The target was interleukin 34 from Neognathae.

Target sequence: MQQGYAAVLCVLAVLGLEAAAPGECELTRLLQDKLQYEMRLQYMKHYFPIDYTVQVQYEEVLRPSNITRLRNGTVSEAALRYLWFHVSSQAVLRIREVLPEKHPSWKYTQELCQLFDALGEEYSKYRQTDVETVVADLVKLIHSAGAESRSKAVRPKALLDNCLKVMRMLYGVPCELGIRMGGPTLGKAGAIQAGPVPHHGTCSLCSGRWEST

Starting minibinder sequence: MNYEEMLKEYEEEIEAARRKAAELRKAGKPERAAEAEYKRAWHRFYSKYSAEDIIEFLDRYREQ

In silico complex, binder last:
């Protein structure tokens, strides 16, 4: 009967991806809008002194190649999303801390912080103990590599460039397909209308047990 | 808005902050101390001009 939602979940399962919660997808879409190229360029490069850098811990977590390596290993998508969130939110907080409130980039940075705060609340709704344990072990591994004083100088725009790239790796396909096939804001699923109750979570639809009517 | 006056002040404040931050880092002081020098320089500069003039200045300056 209704096949669009089942097809989305099956594509994600074939790709080894987990569906993201609707609230995470909405917030990462808002973040993507705030992280548009022109905004990153204006607020994180043009309004900073030439060659300005900020010291950020765990910056290597935001590099796409490192995320790919972890994804190909044993680290789940949920753990990678939380790790990305943790590092990105702390990095944006560091940028806000170096800015006085009268700096023209302060409000932009504060709005990013507020979106990350809201995203943190979404994680608390779906958080599981094993996800926290894996992330804690990864954070400890990163800490031990540099001792607590080891941080890296990063240009603010480059930091947000990588933040956006990794965000798209972790939320692009899982959220884009879900929105198109029947998210809360109405995706057009072609002639196949998902029932009025789409829901997310553990994917079981590849087995044909989707409960459409 | 006097762009040449603003440019001179901005470059003097930022360069002084850069030099002090470098001295603090060389002395092994916390990174927070070095960052505070930039924050003070920014505060001094921004308190002298309207928000409109600051944005106009930075937009022209960005063409570097």
């Amino acid at each position: 009967m209704q096949q669009g939602y089942a097809a989305v979940l099956c594509v994600l399962a074939v790709l080894g991806l987990e569906a993201a919660a609707p609230g995470e997808c909405e917030l990462t879409r808002l973040l993507q809008d705030k992280l548009q190229y022109e905004m990153r360029l204006q607020y994180m490069k043009h309004y900073f002194p030439i060659d300005y850098t900020v010291q950020v811990q765990y910056e290597e977590v935001l590099r796409p190649s490192n995320i790919t390596r972890l994804r190909n290993g044993t680290v789940s998508e949920a753990a990678l999303r939380y790790l990305w969130f943790h590092v990105s939110s702390q990095a944006v907080l560091r940028i806000r801390e170096v800015l006085p409130e009268k700096h023209p980039s302060w409000k932009y940075t504060q709005e990013l912080c507020q979106l990350f705060d809201a995203l943190g609340e979404e994680y608390s709704k779906y958080r599981q103990t094993d996800v926290e344990t894996v992330v804690a072990d990864l954070v400890k591994l990163i800490h031990s590599a540099g001792a607590e004083s080891r941080s890296k100088a990063v240009r603010p725009k480059a930091l947000l460039d990588n933040c956006l790239k990794v965000m798209r790796m972790l939320y692009g396909v899982p959220c884009e397909l879900g929105i198109r096939m029947g998210g809360p804001t109405l995706g057009k699923a072609g002639a196949i209308q998902a029932g009025p109750v789409p829901h997310h979570g553990t994917c079981s639809l590849c087995s044909g047990r989707w409960e459409s009517t | 808005m006097n762009y040449e006056e603003m440019l001179k002040e901005y470059e003097e404040e930022i360069e002084a902050a850069r030099r002090k931050a470098a001295e603090l880092r060389k002395a092994g002081k916390p990174e927070r101390a070095a960052e505070a020098e930039y924050k003070r320089a920014w505060h001094r500069f921004y308190s002298k001009y309207s928000a409109e003039d600051i944005i106009e200045f930075l937009d022209r300056y960005r063409e570097q």

All structures were generated computationally, and every effect on binding was predicted from them rather than measured.

The first candidate combined Y10G, E31F, W42G and R62H and was predicted to be deleterious. Binder Trp42 had rested against a largely nonpolar target patch of Phe48, Pro49, Tyr52, Val98, Leu99, Pro100 and His103, whereas Gly42 only grazed Pro100. The binder shifted, with Phe31 spreading along target Gln55 to Gln57 and His62 hydrogen bonding to the target backbone. These gains probably could not replace the large ring, and two glycines may also have weakened the helices.

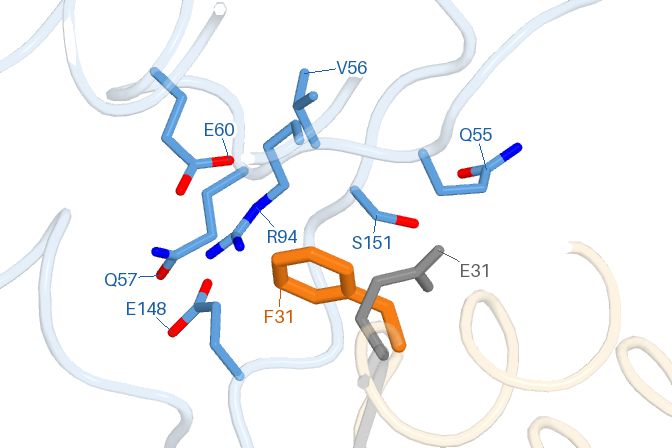
E31F is shown near target Gln55, Val56 and Gln57, with the old binder laid onto the new pose, the old side chain gray, the new one orange and target residues blue. The close-ups each come from a single predicted structure, whose polar contacts are dashed; the description keeps to bonds found in a majority of the models.

I14K, K39R, H43K and I54L, also made on the starting design, were predicted to be strongly deleterious. Binder Ile14, Lys39 and Ile54 had packed against target Pro49, Pro100 and Pro104, respectively. The variant could not be placed reliably, so there were no new contacts to explain the result.

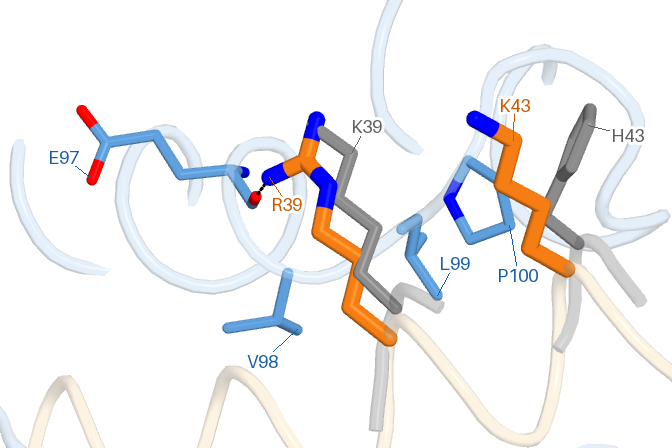
K39R and H43K are shown beside target Glu97, Val98, Leu99 and Pro100.

The pair L7N and D59N was predicted to be deleterious. Binder position 7 made no lasting target contact in either form, and Asn59 kept the hydrogen bond that Asp59 had made to target Tyr47. The contacts did not account for the decline, though asparagine generally suits a helix less well than leucine.

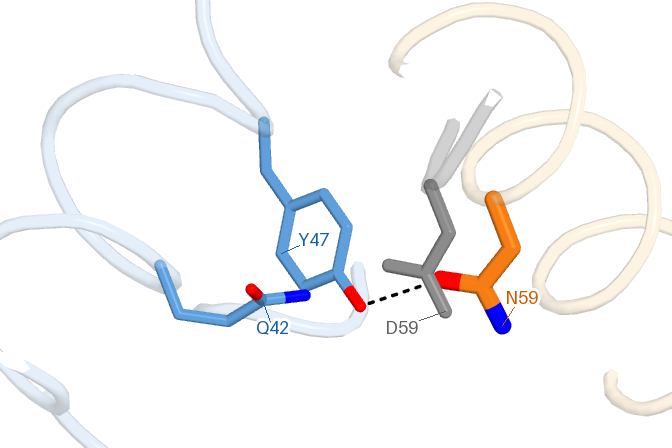
D59N is shown with target Gln42 and Tyr47.

E31S with W42F was predicted to be strongly beneficial, and this candidate became the current lead. Binder Ser31 lay against target Gln55 as the glutamate had, while Phe42 retained the tryptophan's contacts with target Pro49, Tyr52 and Val98. A compact, wholly nonpolar ring may have fitted the patch more comfortably, but neither substitution was tested alone.

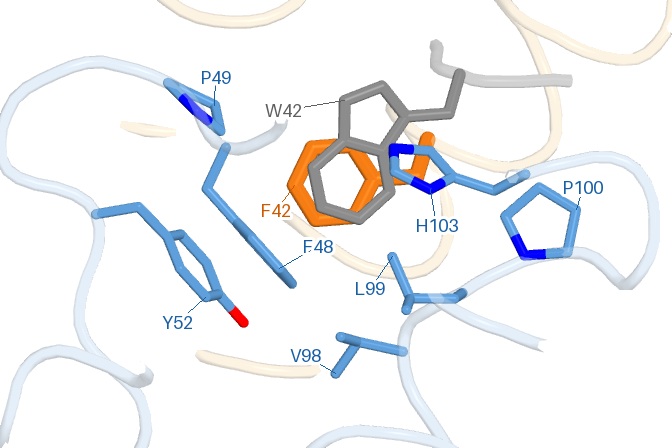
W42F is shown among target Phe48, Pro49, Tyr52, Val98 and Pro100.

On the new lead, F42Q and H43D were predicted to be strongly deleterious. Binder Gln42 hydrogen bonded to the backbone of target Val98 but gave up the ring's packing against Pro49 and Tyr52. Binder Asp43 kept little of the histidine's contact with target Pro100, and the binder moved. An amide and a carboxylate were probably poor partners for this nonpolar surface.

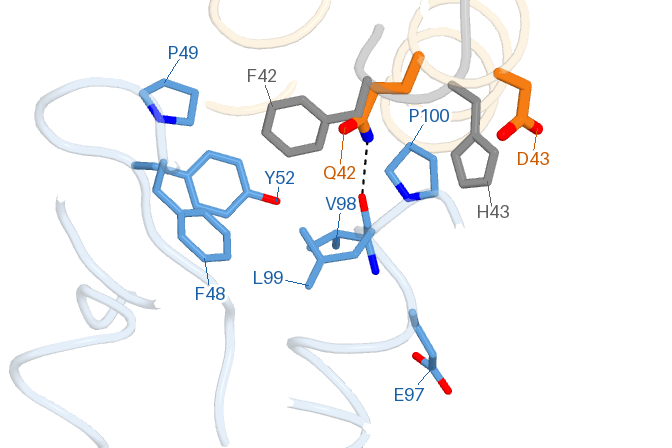
F42Q and H43D are shown with target Pro49, Tyr52, Val98 and Pro100.

For I14F with R32K, the prediction was neutral, and neither was kept. Binder Phe14 met target Pro49 as isoleucine had, and Lys32 brushed target Arg94, where arginine had made no lasting contact. Elsewhere, binder Ser31 gained a hydrogen bond to target Arg94 while binder Asp59 lost its bond to target Tyr47, among changes that may have cancelled out.

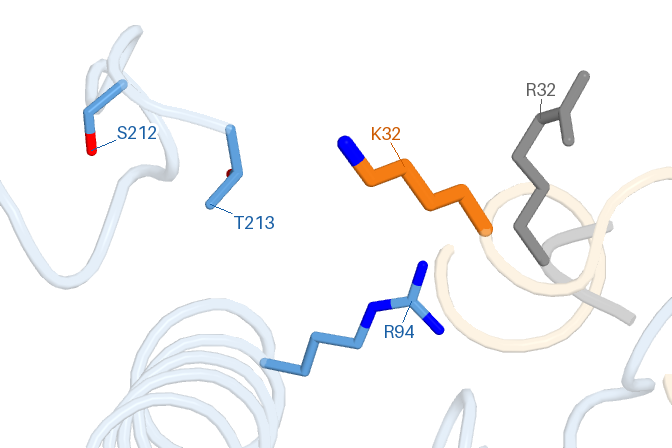
R32K is shown near target Arg94, Ser212 and Thr213.

A candidate carrying R18V, S31Y, R32Y and H43W was predicted to be neutral, leaving the current lead in place. Binder Val18 traded the arginine's hydrogen bond to the backbone of target Ile50 for packing against Pro49, Asp51 and Tyr52. Binder Tyr31 reached target Arg94, and binder Trp43 added a hydrogen bond to the backbone of target Val98. These positions seemed to have room for larger rings, without a net advantage in this combination.

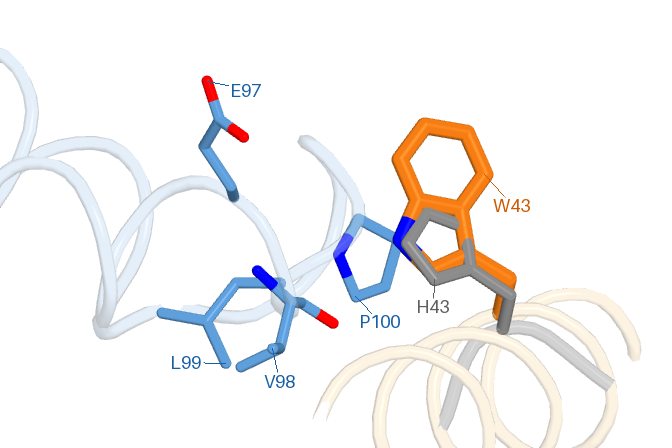
H43W is shown beside target Val98, Leu99 and Pro100.

Y46F and S47Y together were predicted to be strongly deleterious. Binder Phe46 still lay against target Pro100 and His103, but the backbone hydrogen bond to target Lys102 now came from binder Tyr47 instead of position 46. In the binder's third helix, Ile54 lost target Lys102, and Leu58 lost target His103 and Pro104. Either the missing hydroxyl or the added bulk could have disturbed that packing.

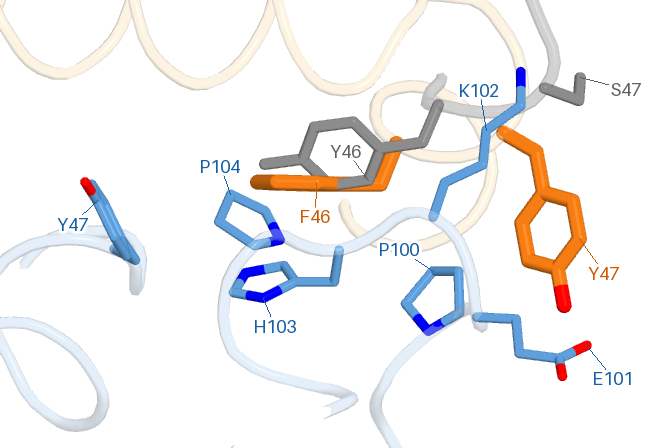
Y46F and S47Y are shown with target Pro100, Lys102, His103 and Pro104.

The prediction for E35M, K39M, I54A and Y61S was strongly deleterious, and no dependable binding arrangement emerged. In the current lead, binder Glu35 formed a salt bridge with target Arg94, and binder Lys39 lay along target Glu97 and Val98. Methionines removed both charges, while the smaller residues at binder positions 54 and 61 cut back side chains that had touched target Lys102 and Pro49. Any of these losses could have mattered.

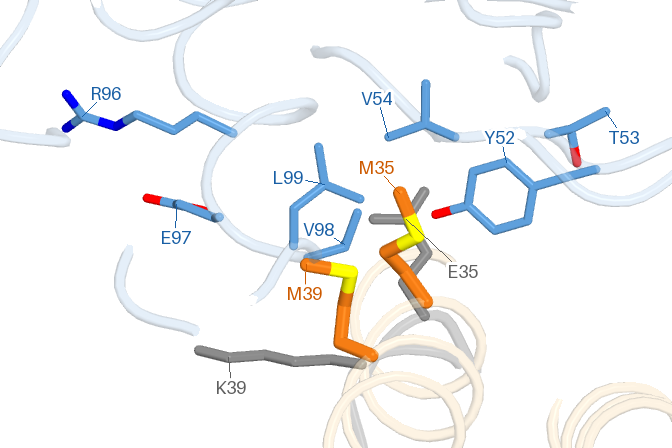
E35M and K39M are shown near target Val54, Glu97 and Val98, with the variant laid onto the earlier design's pose.

E35Y with K39M was likewise predicted to be strongly deleterious, and its placement was uncertain. Changing these two binder positions was thus enough to unsettle the modelled complex. Tyrosine, like methionine, could not reproduce the salt bridge to target Arg94, but both candidates shared K39M, so the blame could not be fixed on position 35.

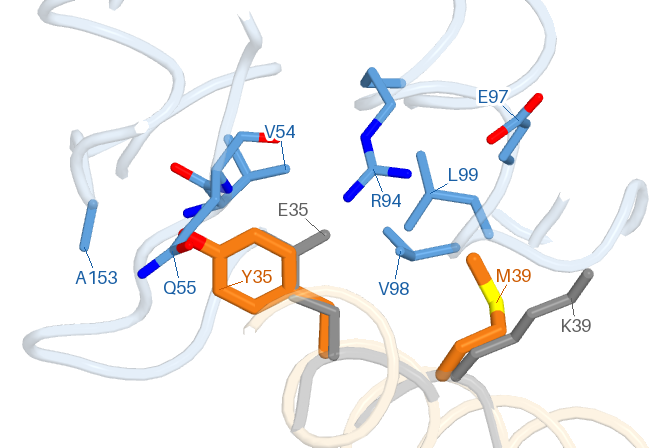
E35Y and K39M are shown near target Gln55, Arg94 and Val98, with the variant laid onto the earlier design's pose.

Together, I14L, R32K, A33E and A51S were predicted to be strongly deleterious. Binder Leu14 kept the contact with target Pro49, Glu33 stayed clear of the target, and Ser51 only skimmed target Lys102, as alanine had. Binder Lys32 brought its positive charge close to target Arg94, and binder Arg18 lost its hydrogen bond. Repulsion may have contributed, but R32K had also appeared in a neutral candidate, so the size of the decline remained unexplained.

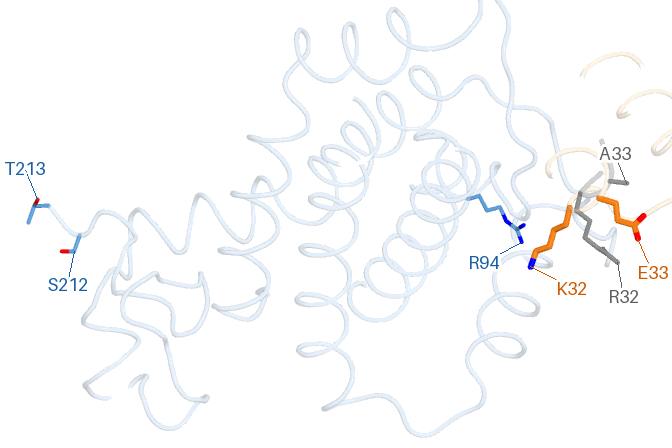
R32K and A33E are shown with target Arg94, Ser212 and Thr213.

The substitutions R32K, Y38F, K39R and H43Q were predicted to be deleterious. Binder Phe38 and Gln43 preserved the packing against target Tyr52 and Pro100, and binder Lys32 touched target Arg94. Binder Arg39 held target Val98 but not Glu97. The third helix lost contacts with target His103 and Tyr47 while gaining one with Pro104, a mixed picture with no clear cause.

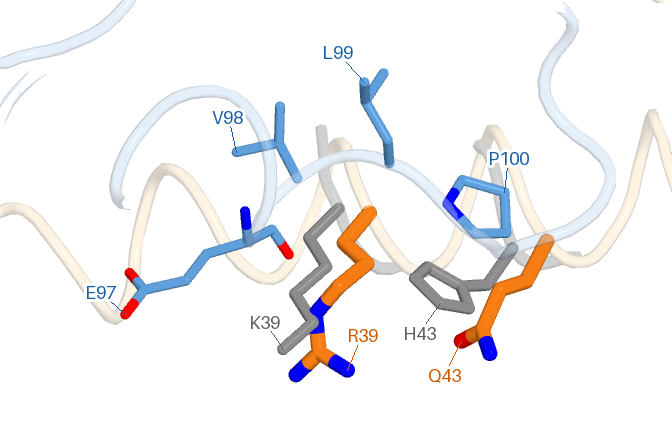
K39R and H43Q are shown along target Glu97 to Pro100.

A strongly deleterious effect was predicted for Y10Q, R18K, F42Y and A51L, and the model settled on no reliable placement. Tyrosine added a hydroxyl to the binder ring that had sat against target Pro49, Tyr52 and Val98. Burying that polar group could have been costly, although the accompanying substitutions left this unproven.

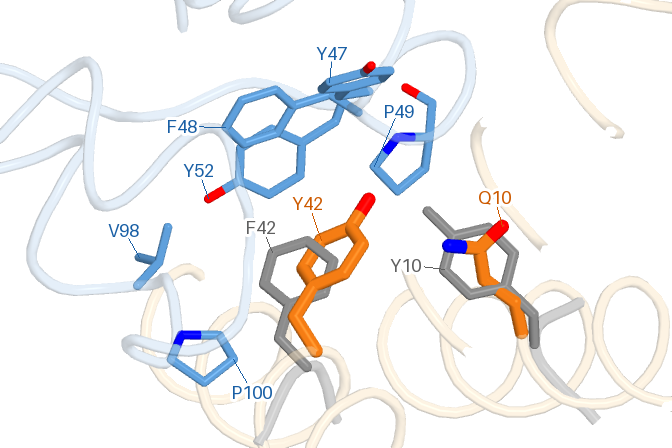
F42Y and Y10Q are shown near target Phe48, Pro49 and Tyr52, with the variant laid onto the earlier design's pose.

K39R paired with Y46Q was predicted to be strongly deleterious, again without a trustworthy complex. Binder Tyr46 had covered target Pro100 and His103. Aromatic faces pack well against proline and histidine rings, and a flexible glutamine was probably a poor replacement, though K39R may have shared the cost.

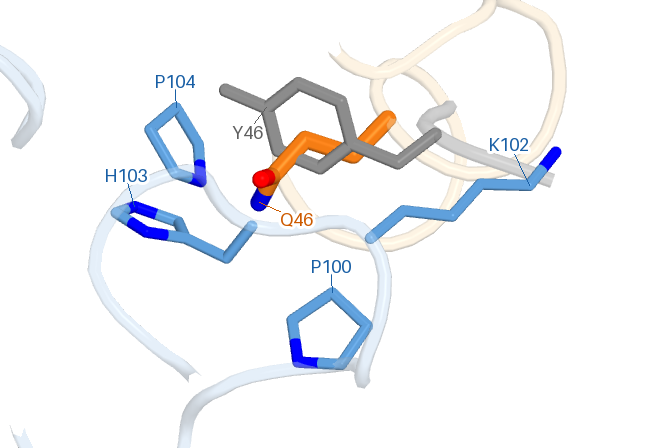
Y46Q is shown beside target Pro100, Lys102, His103 and Pro104.

With Y10V and I55W, the predicted effect was strongly deleterious. Binder Tyr10 had lightly touched target Phe48 and Pro49, and binder Ile55 had rested on target Pro104. Tryptophan might have crowded that spot, but the variant's position was too uncertain to tell.

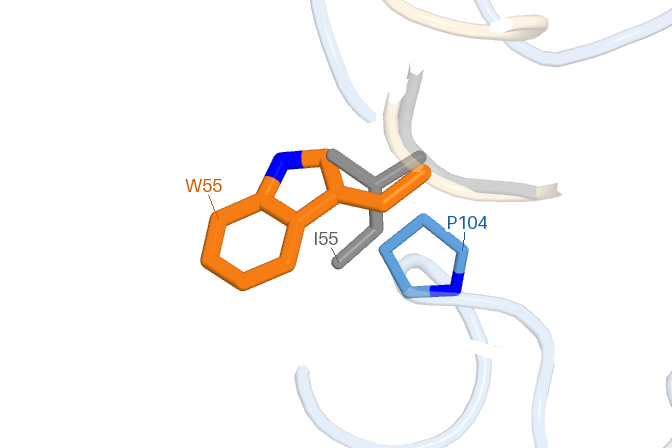
I55W is shown beside target Pro104, with the variant laid onto the earlier design's pose.

The combination of L7N, I14F, D59N and Y61R was predicted to be beneficial and became the current lead. Binder Phe14 and Asn59 maintained the contacts with target Pro49 and Tyr47, and Asn7 stayed off the interface. Binder Arg61 gave up the tyrosine's contacts with target Pro49 and the Ile50 backbone, while binder Ser31 and Arg32 engaged target Arg94. L7N with D59N had been deleterious on the starting design, and I14F had been part of a neutral pair, so the gain may have come from Y61R or from the changed context.

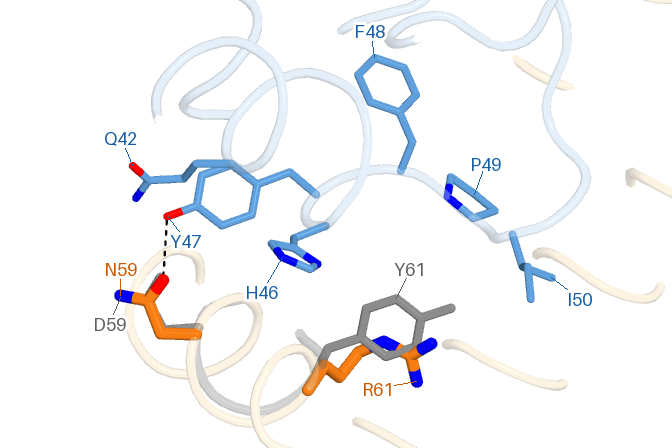
D59N and Y61R are shown with target Tyr47, Pro49 and Ile50.

Made on that lead, K39R and F42Q were predicted to be strongly deleterious and were not kept. Binder Phe42 had touched target Phe48, Pro49, Val98, Leu99, Pro100 and His103, whereas Gln42 reached only Tyr52. Its hydrogen bond there, and another from binder Arg39 to the backbone of target Glu97, apparently did not make up for the lost nonpolar packing.

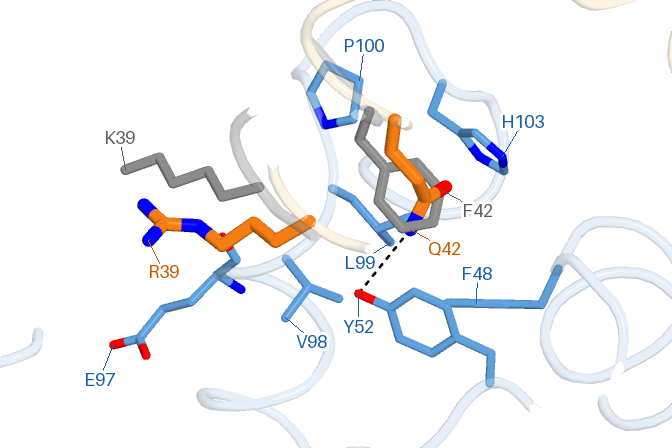
F42Q and K39R are shown with target Tyr52, Glu97, Val98 and Pro100.

The best design overall carried L7N, I14F, E31S, W42F, D59N and Y61R, which together were predicted to be strongly beneficial relative to the start. Its interface was modelled with confidence.

Final sequence: MNYEEMNKEYEEEFEAARRKAAELRKAGKPSRAAEAEYKRAFHRFYSKYSAEDIIEFLNRRREQ

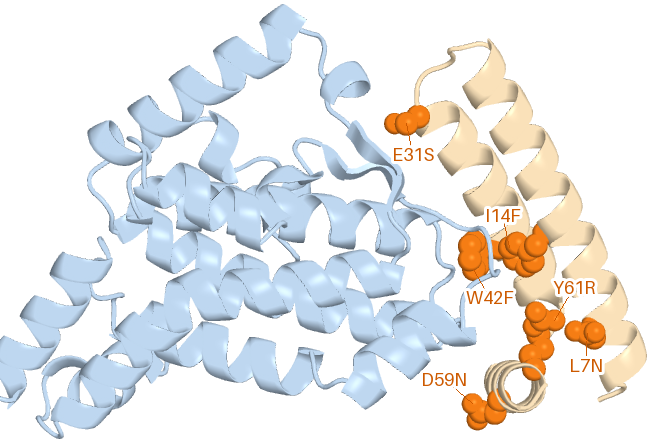
The whole final complex is shown with the target pale blue, the binder pale orange and the side chains that differ from the start as orange spheres.

The predictions favored a binder whose second helix laid aromatic rings against the target loops around Pro49 and Pro100. At binder position 42, phenylalanine did best, introduced alongside a small, polar Ser31 that hydrogen bonded to target Arg94 and Glu148 in the final model. On either side of that ring, binder Tyr38 met target Tyr52, and binder Tyr46 covered target Pro100 and His103. The favored designs also kept an acidic Glu35 opposite target Arg94 and the long Lys39 side chain against target Val98.

The other helices supplied support. Isoleucine or phenylalanine at binder position 14 covered target Pro49, the nonpolar Ile54 and Leu58 lay along target Lys102 to Pro104, and aspartate or asparagine at binder position 59 hydrogen bonded to target Tyr47.

The predictions disfavored candidates that put glycine, glutamine or tyrosine at binder position 42, or that replaced binder Glu35, Lys39 or Tyr46, even when Lys39 became the similar arginine. Since every candidate carried several substitutions, these were patterns rather than isolated effects. Across them, the predictions favored preserving the central nonpolar packing and the neighboring salt bridge over trading either for new hydrogen bonds.